The target is cytochrome C552 from Roseibium sp. RKSG952.

Target sequence (residues named without a prefix): MGTIALSQADAWQGKRIALQWCASCHLVSEDQQVASDATLPSFYEISINEEWTRETLSTFLADPHPVMPDMNLTIREIADITEYIDSLPSN

Starting antibody Fv (heavy chain H: and light chain L:, each numbered sequentially): VH: EVQLVESGGGLVKPGGSLRLSCAASGFSISSGNMNWVRQAPGKGLEWVGRIRLKAQGYPTDYAAPVKGRFTISRDDSKNTLYLQMNSLKSEDTAVYYCTTDVWDTDTDRLKVYWGQGTLVTVSS VL: QSVLTQPPSVSGAPGQRVTISCTGSSSNIGGNYNVYWYQQLPGTAPKLIIYGNEPASSGVPDRFSASKSGPSASLAITGLQAEDEADYYCQSRDYSLGDGAVFGTGTKVTVL

Predicted structure:
């Protein structure tokens, strides 16, 4: 029953995936239970940085730089994470 | 229509230098990782190097046989990728392709575009 | 130098299934990198047909599929057609090479 919804990015799924795979290093959300590495950009910092667009962030997640853990993200997971980051407040 | 067009290939003597360009149209390279891949006549594909996104600070990586001799750069405002080749050797003879991998937000798919290549011949 | 090992050639009659292996190591395919598969028709630039074991676009026929297990990947072509005659390359990234890319040695598919 999930196949119809799988073609669209889902910020809620993106948050869940990010809390599972990214939160040990990045601050993903204010409510996360694990400590992040303060020397790495938070998802909030990423969301307000004009050089990180949906396109560049998705391109990066599809081919991450060598210092990040091997996440082996699917196309769907990349879209969901990117949508979550884009949904974060930007004032 | 998306296009990548390489130029600057030709005949050069060993030890010489050559600069290749890759002009993109139909999309912006600013969102894509840019690569050079070469193919010697009758042989397989060999990755040469890559330059990443502005948001990452444009980091570059090179294959061992070319490291220290080749330099990749990009000018996102001109939508163009460059390859500076110095200290050329006969084993550098190949068709050089530029390629880009860029996320297409309309389809949520990674797109990989290739140019048609430009021939570099290193011969005395 | 790191390379991914592919058979030099495979062949099949129209309608048959052929498979192309791509054997790497723990520093590339075995390091959980997504695997790219390219088709190169004679005299043309390569074209991406598979990324991450899924078709690269809706234009890729369903008869192309891929899988990976540990340090190895495989491309399968079912219902082999004359137009499938081409060179095929796998590609992975390799962290022992500064996160550089490594191509397979290439496989020529011949349709009998």
């Amino acid at each position: 029953m999930g196949t119809i919804a799988l073609s669209q990015a889902d910020a809620w799924q993106g948050k869940r995936i990010a809390l599972q795979w990214c939160a040990s290093c990045h601050l993903v959300s204010e409510d996360q239970q694990v400590a992040s590495d303060a020397t790495l950009p938070s998802f909030y910092e990423i969301s307000i940085n004009e050089e990180w667009t949906r396109e560049t962030l998705s391109t990066f997640l599809a081919d991450p730089h060598p210092v990040m853990p091997d996440m082996n993200l699917t196309i769907r997971e990349i879209a969901d994470i990117t949508e979550y980051i884009d949904s974060l407040p930007s004032n | 229509e998306v296009q990548l067009v390489e130029s600057g290939g030709g005949l050069v003597k060993p030890g010489g230098s050559l600069r290749l360009s890759c002009a993109a149209s139909g999309f912006s390279i600013s969102s894509g990782n840019m690569n050079w891949v070469r193919q010697a006549p009758g042989k397989g594909l060999e990755w040469v190097g890559r330059i990443r996104l502005k948001a990452q600070g444009y980091p570059t990586d090179y294959a061992a046989p070319v490291k220290g001799r080749f330099t990749i750069s990009r000018d996102d405002s001109k939508n163009t990728l460059y390859l500076q080749m110095n200290s050329l050797k006969s084993e550098d003879t190949a068709v050089y392709y530029c390629t880009t991998d860029v996320w297409d937000t309309d389809t949520d798919r990674l797109k990989v575009y290739w140019g048609q290549g430009t021939l570099v011949t290193v011969s005395s | 130098q790191s390379v991914l090992t592919q058979p030099p050639s495979v062949s099949g009659a129209p309608g048959q299934r052929v498979t192309i292996s791509c054997t790497g190591s723990s520093s590339n395919i075995g390091g959980n990198y997504n695997v790219y598969w390219y088709q190169q028709l004679p005299g043309t630039a390569p074209k991406l047909i598979i990324y991450g074991n899924e078709p690269a676009s809706s234009g890729v026929p369903d008869r192309f599929s891929a899988s990976k297990s540990g340090p190895s990947a495989s491309l399968a072509i079912t219902g082999l057609q004359a137009e499938d005659e081409a060179d095929y390359y796998c590609q992975s990234r390799d962290y022992s090479l500064g996160d550089g890319a490594v191509f397979g040695t290439g496989t020529k598919v011949t349709v009998l």

All structures and effects described here are computed predictions, and real binding may differ.

## Variant 1: H:Ser31Asp and L:Gly31His

H:Ser31, in CDR-H1, rests against Glu55 and hydrogen-bonds through its backbone to Thr59, while L:Gly31, in CDR-L1, has no consistent target contact. The pair of swaps ranks lower than the starting design. The complex can no longer be placed reliably. A carboxylate beside Glu55 may be repelled, but either swap could be responsible.

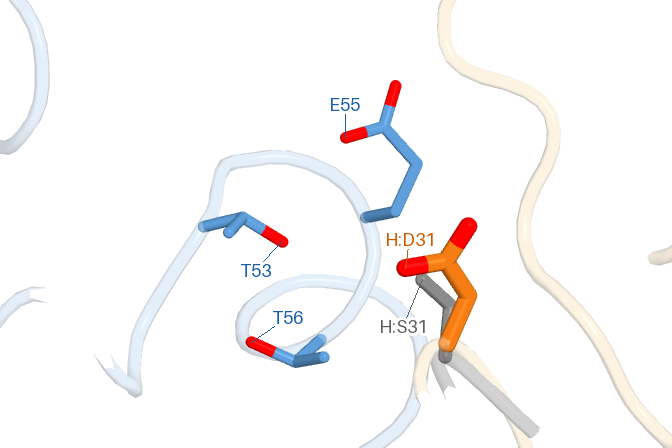
H:Ser31Asp near Thr53, Glu55 and Thr56, with the old side chain gray, the new one orange and the target blue. Dashes in these pictures mark polar contacts in a single prediction; only those that persist from model to model count as bonds in the text.

## Variant 2: H:Asp101Ser and H:Thr105Ile

In CDR-H3, H:Asp101 grazes Thr59 and H:Thr105 lies against Arg54 and Glu55. The change is computed to be favorable, and this becomes the working design.

H:Ser101 still grazes Thr59, and H:Ile105 leans on Arg54. Elsewhere, H:Ser31 hydrogen-bonds to Glu55, H:Arg52 reaches His65 and H:Leu110 meets Ala62, although L:Arg93 loses its packing against Asp63. Shedding a charge near this acidic surface may help, as may laying isoleucine along the arginine's hydrocarbon stem.

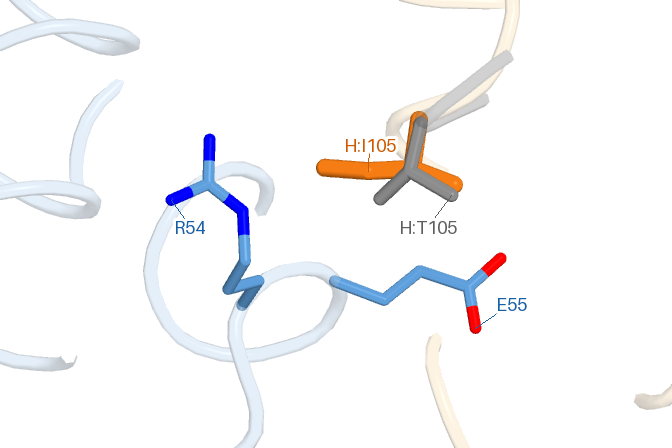
H:Thr105Ile with Arg54 and Glu55.

## Variant 3: L:Asn32Gly and L:Asp99Met

L:Asn32, in CDR-L1, brushes Asp70 and Asn72, and L:Asp99, in CDR-L3, sits against Pro66. Together the swaps are predicted to impair binding.

The glycine backbone hydrogen-bonds to Asn72, methionine keeps the Pro66 contact, and H:Arg52 gains a bond to the Pro64 backbone. These contacts do not explain the decline, though glycine might loosen its loop.

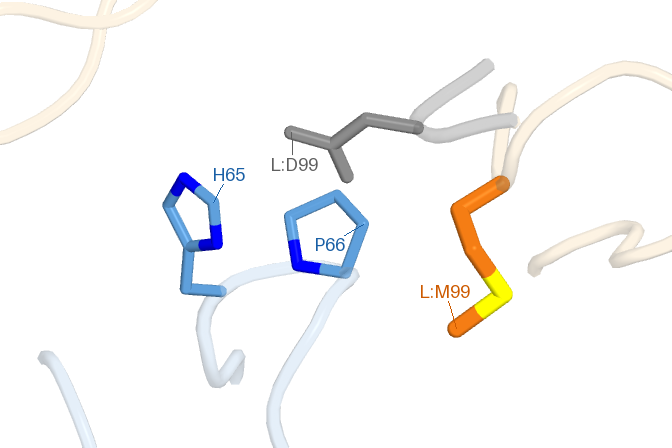
L:Asp99Met with His65 and Pro66.

## Variant 4: L:Glu54Asp

L:Glu54, in CDR-L2, lies against Ile75. Shortening it is predicted to be advantageous, and the swap joins the working design.

Aspartate keeps that contact and adds a hydrogen bond to the Ile75 backbone, while H:Arg109 also settles against Ile75. The charge is unchanged, so the benefit probably comes from geometry: the shorter side chain places its carboxylate where the backbone can donate a bond.

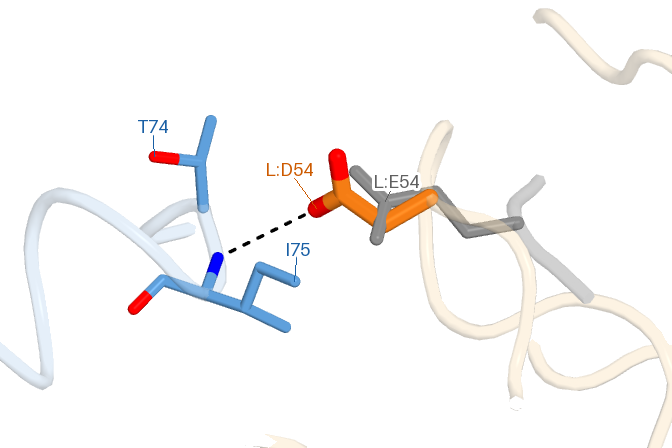
L:Glu54Asp with Thr74 and Ile75.

## Variant 5: H:Pro59His

H:Pro59, in CDR-H2, rests against His65. With histidine here, the design ranks lower. The new ring only skims His65, suggesting that compact proline fits this spot more closely.

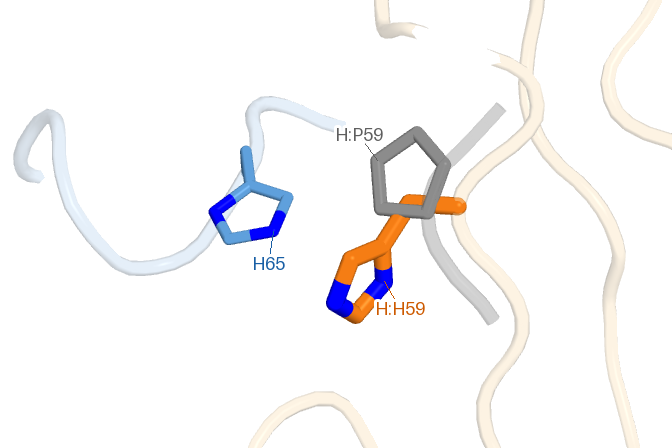
H:Pro59His with His65.

## Variant 6: H:Pro59Leu

The same proline beside His65 now becomes leucine. This swap is computed to be unfavorable.

Leucine maintains the His65 contact, but H:Leu53 loses touch with Thr59. Since both polar and nonpolar replacements fall short, proline's restraint of the backbone may be what holds CDR-H2 in shape.

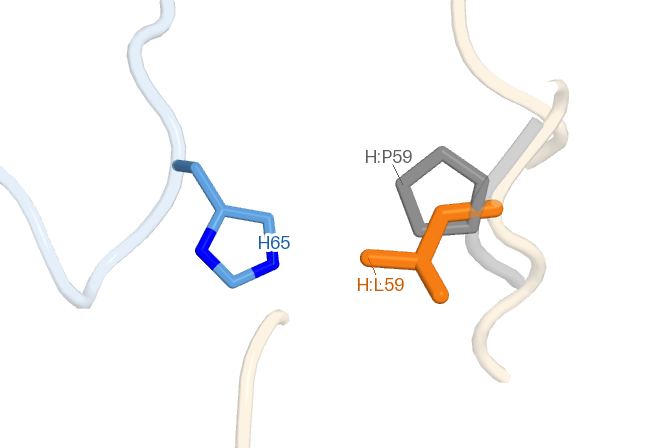
H:Pro59Leu with His65.

## Variant 7: L:Tyr51Asp

The framework residue L:Tyr51 hydrogen-bonds to the Ala62 backbone and nestles against Ala62 and Ile75. Its replacement is predicted to be highly damaging.

No dependable binding arrangement emerges. Aspartate is probably too short to reach the backbone, and it brings charge to a nonpolar patch that suited the aromatic ring.

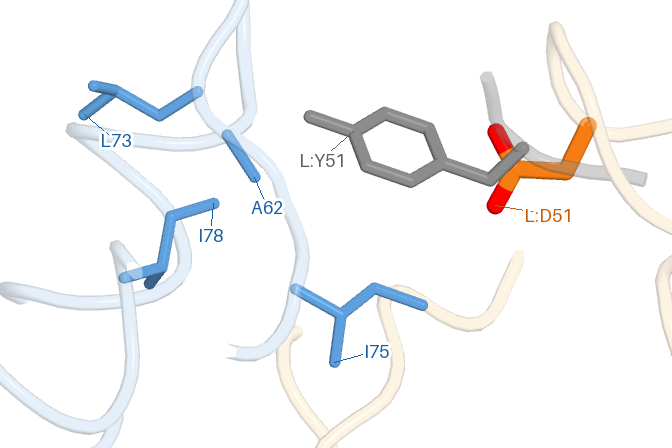
L:Tyr51Asp with Ala62, Leu73, Ile75 and Ile78.

## Variant 8: H:Leu53Phe and L:Tyr51Gln

H:Leu53, in CDR-H2, touches Thr56 and Thr59, while L:Tyr51 spans Ala62 and Ile75. The combination ranks far lower.

Phenylalanine extends to Trp52, but glutamine finds no lasting partner. The interface rearranges: H:Asn33 and H:Ser101 hydrogen-bond to Asp63, while the salt bridges from H:Arg52 to Asp63 and from H:Asp108 to Arg54 disappear. Given variant 7, losing the tyrosine is the likelier cause.

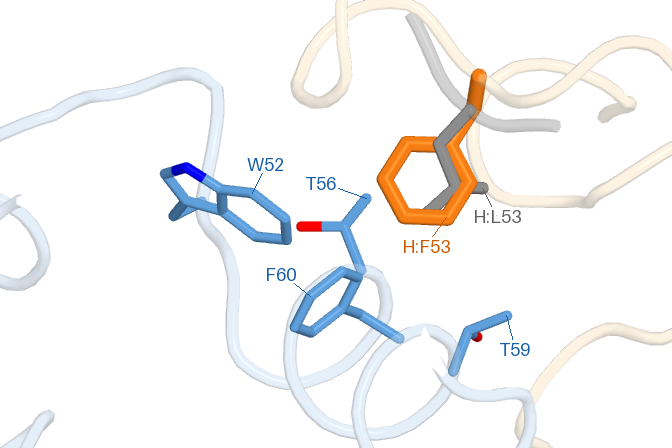
H:Leu53Phe with Trp52, Thr56, Thr59 and Phe60.

## Variant 9: H:Leu53Phe

Here the leucine against Thr56 and Thr59 is swapped alone. The change is predicted to improve binding and is carried forward.

Phenylalanine keeps both threonine contacts and adds Trp52, which H:Gln56 no longer touches. The larger ring probably fills this partly aromatic site better. This also points to L:Tyr51Gln as the liability in variant 8, showing how one swap can mask another's benefit.

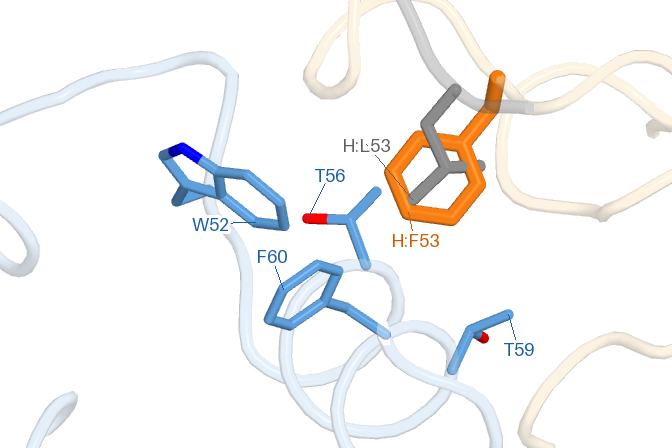
H:Leu53Phe with Trp52, Thr56, Thr59 and Phe60.

## Variant 10: H:Phe53Ile and L:Asn32Lys

H:Phe53 covers Trp52, Thr56 and Thr59. L:Asn32 now touches Met71 and forms a backbone-to-backbone hydrogen bond with Asn72. These swaps are computed to be strongly unfavorable.

Isoleucine retains only Thr56, and H:Gln56 returns to Trp52. Lysine lies against Asp70, giving up both of the asparagine's contacts. Each site loses something, so the cost may be shared.

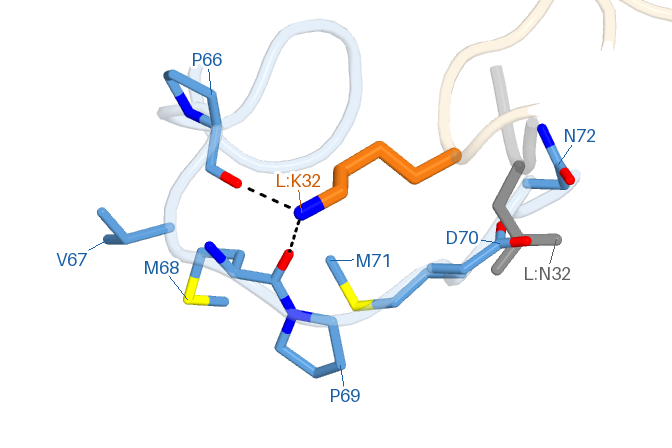
L:Asn32Lys beside the target loop from Pro66 to Asn72.

## Variant 11: H:Phe53Leu and H:Ala55Trp

Both CDR-H2 residues touch Trp52; H:Phe53 also meets Thr56 and Thr59, and H:Ala55 meets Glu51. Predicted binding is severely impaired.

The antibody's position on the target becomes uncertain. Leucine was compatible with a defined complex earlier, so crowding by tryptophan in alanine's small space is a plausible, though unisolated, cause.

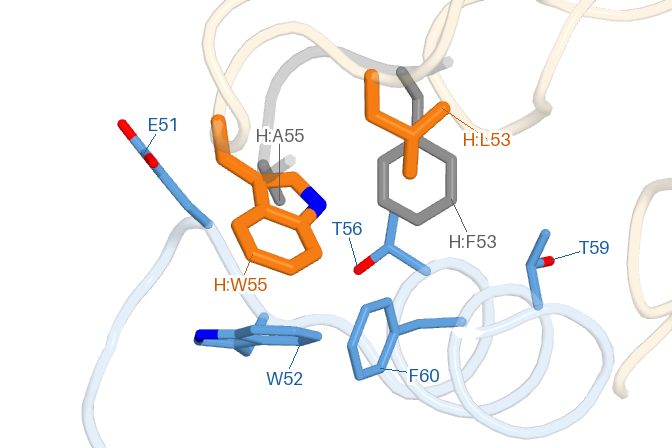
H:Ala55Trp and H:Phe53Leu with Glu51, Trp52, Thr56, Thr59 and Phe60.

## Variant 12: L:Gly98Arg

L:Gly98, in CDR-L3, makes only glancing contact with Pro66. Arginine here ranks far below the working design.

It comes no closer to Pro66. L:Arg93 loses its hydrogen bond to the Pro64 backbone and moves against Asp63, while H:Arg52 bonds to that backbone and H:Asn33 to Asp63. The effect seems indirect, perhaps because the loop needs a conformation that glycine adopts easily.

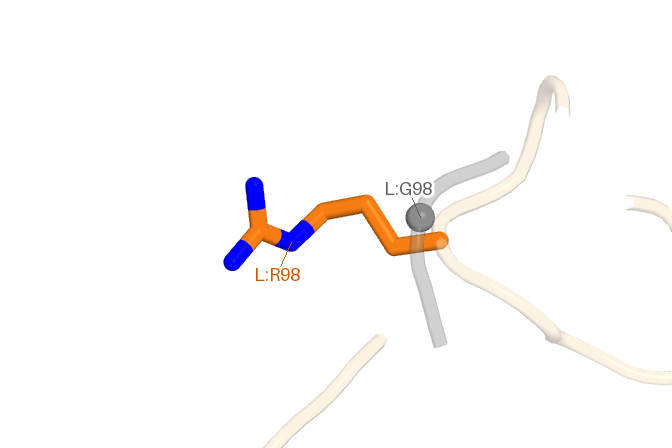
L:Gly98Arg, with no target residue near enough to be drawn.

## Variant 13: L:Asn32His and L:Gly98Tyr

L:Asn32 engages Met71 and the Asn72 backbone, and L:Gly98 sits at the edge of Pro66. Introducing both rings is predicted to be very damaging.

The modelled complex is too uncertain to read contacts from. Bulk at the glycine position may again disturb CDR-L3, although histidine could also contribute.

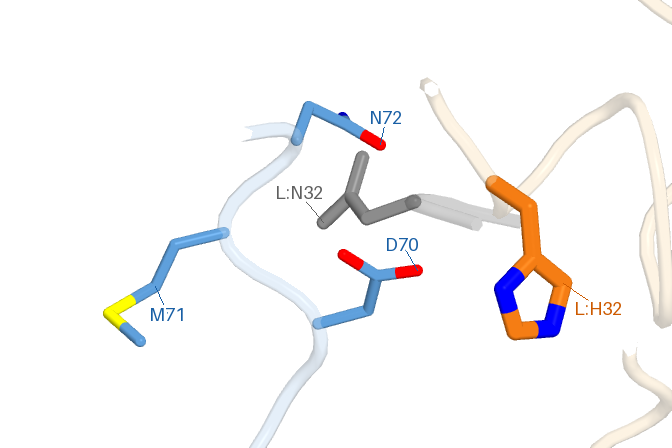
L:Asn32His with Asp70, Met71 and Asn72.

## Variant 14: H:Ser31Glu

H:Ser31 lies against Glu55. Glutamate in its place is computed to be unfavorable.

The new side chain contacts Thr56 instead, and H:Val102 also loses Glu55. Repulsion between neighboring carboxylates would fit both this result and the aspartate in variant 1.

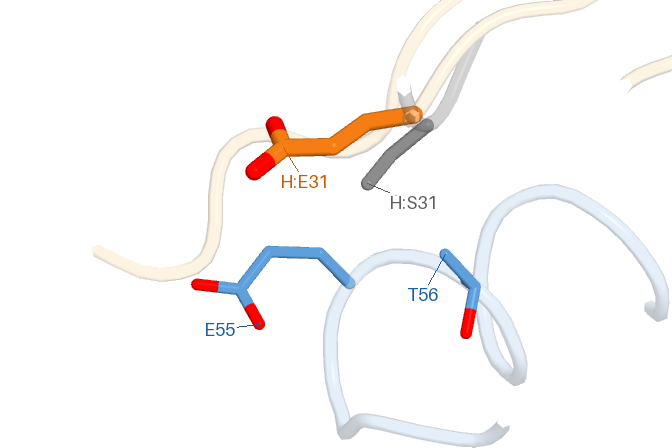
H:Ser31Glu with Glu55 and Thr56.

## Variant 15: H:Arg109Tyr and L:Val35Ile

H:Arg109, in CDR-H3, touches Ile4 and Ile75, whereas L:Val35, in CDR-L1, has no regular target partner. The pair ranks higher, and both swaps enter the working design.

Tyrosine keeps Ile75, and L:Ile35 stays out of contact. H:Asp106 and H:Asp108 gain hydrogen bonds to Ser7, and H:Arg52 gains one to the Pro64 backbone, while L:Asn32 releases Met71. An aromatic ring may suit Ile75 better than a charged group, but isoleucine could also help by adjusting the antibody's internal packing.

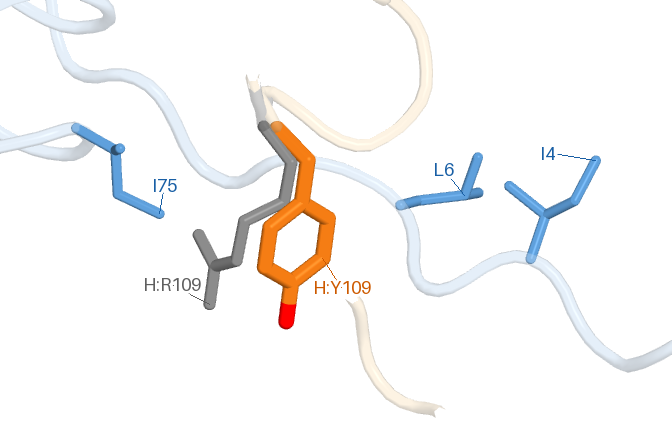
H:Arg109Tyr with Ile4, Leu6 and Ile75.

## Variant 16: H:Val102Leu

H:Val102, in CDR-H3, rests against Glu55. The swap is predicted to be tolerated, with little change in rank, and is not kept.

Leucine only brushes Glu55 and Thr59, and the Ser7 hydrogen bonds disappear. Their loss at no evident cost suggests that they are not essential.

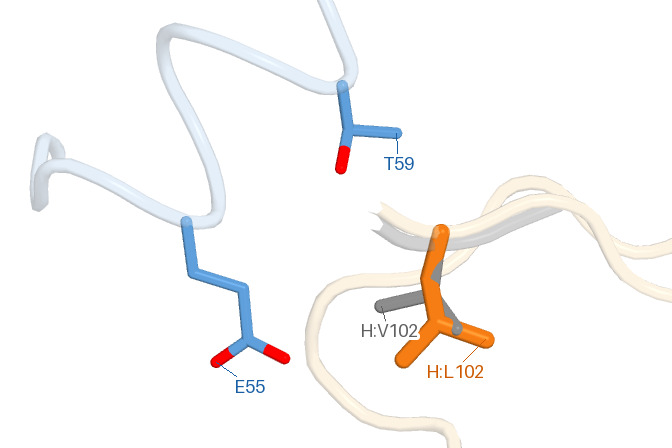
H:Val102Leu with Glu55 and Thr59.

## Variant 17: H:Val102Leu and L:Gly98Arg

The valine against Glu55 and the glycine near Pro66 now change together. This combination ranks lower.

Both new side chains make only faint contact. The Ser7 bonds are lost and H:Ile105 leaves Glu55, while L:Arg93 shifts toward Asp63 and the Ala62 backbone. Because leucine alone was neutral, arginine is the likelier culprit.

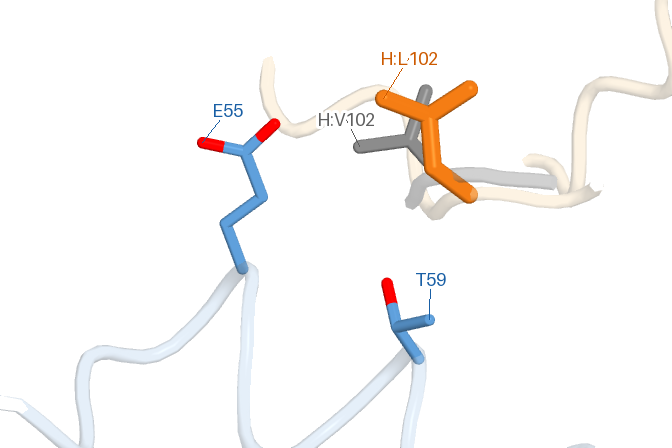
H:Val102Leu with Glu55 and Thr59.

## Variant 18: L:Gly98Arg

The glycine bordering Pro66 is swapped alone, this time in the updated working design. The result is computed to be strongly unfavorable.

Arginine again hardly meets Pro66, H:Asn33 bonds to Asp63, and L:Arg93 loses the Pro64 backbone. The repeat supports a structural role for glycine. The contacts do not clearly explain why the penalty was milder alongside H:Val102Leu.

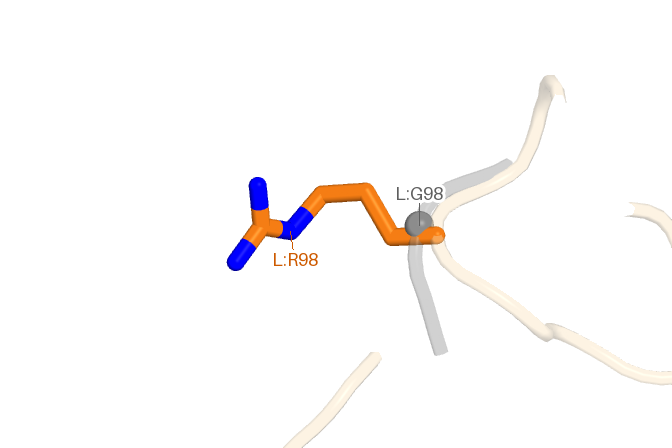
L:Gly98Arg, with no target residue within drawing range.

## What the target wants

The best design overall is variant 15, which carries H:Leu53Phe, H:Asp101Ser, H:Thr105Ile, H:Arg109Tyr, L:Val35Ile and L:Glu54Asp. It ranks far higher than the start, and its interface is predicted with confidence.

Final sequence: VH: EVQLVESGGGLVKPGGSLRLSCAASGFSISSGNMNWVRQAPGKGLEWVGRIRFKAQGYPTDYAAPVKGRFTISRDDSKNTLYLQMNSLKSEDTAVYYCTTSVWDIDTDYLKVYWGQGTLVTVSS VL: QSVLTQPPSVSGAPGQRVTISCTGSSSNIGGNYNIYWYQQLPGTAPKLIIYGNDPASSGVPDRFSASKSGPSASLAITGLQAEDEADYYCQSRDYSLGDGAVFGTGTKVTVL

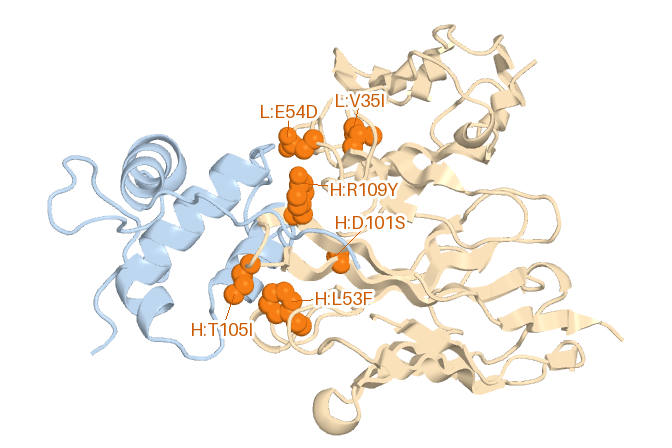
The final complex, with the target pale blue, the binder pale orange and side chains that differ from the start as orange spheres.

The predictions favor aromatic side chains on the target's helical face: H:Phe53 against Trp52, Thr56 and Thr59, and L:Tyr51 across Ala62 and Ile75. H:Trp103, never varied, lies between Ser58, Thr59, Ile75, Ile78 and Ala79. H:Ile105 and H:Tyr109 add nonpolar contact, though each was tested only with a partner swap.

Polar groups are favored where their reach matches a partner, as with the short L:Asp54 at the Ile75 backbone. In the model, H:Arg52 and L:Arg93 pair with Asp63, H:Lys54 with Glu51, and H:Asp108 with Arg54, while L:Asn32 and L:Asn34 hold Asn72.

The predictions argue against acidic residues at H:31 near Glu55, against losing L:Tyr51, and, less certainly, against bulk at H:55. They also favor keeping H:Pro59 and L:Gly98, which probably shape their loops, and L:Asn32, although its replacements were never tested alone.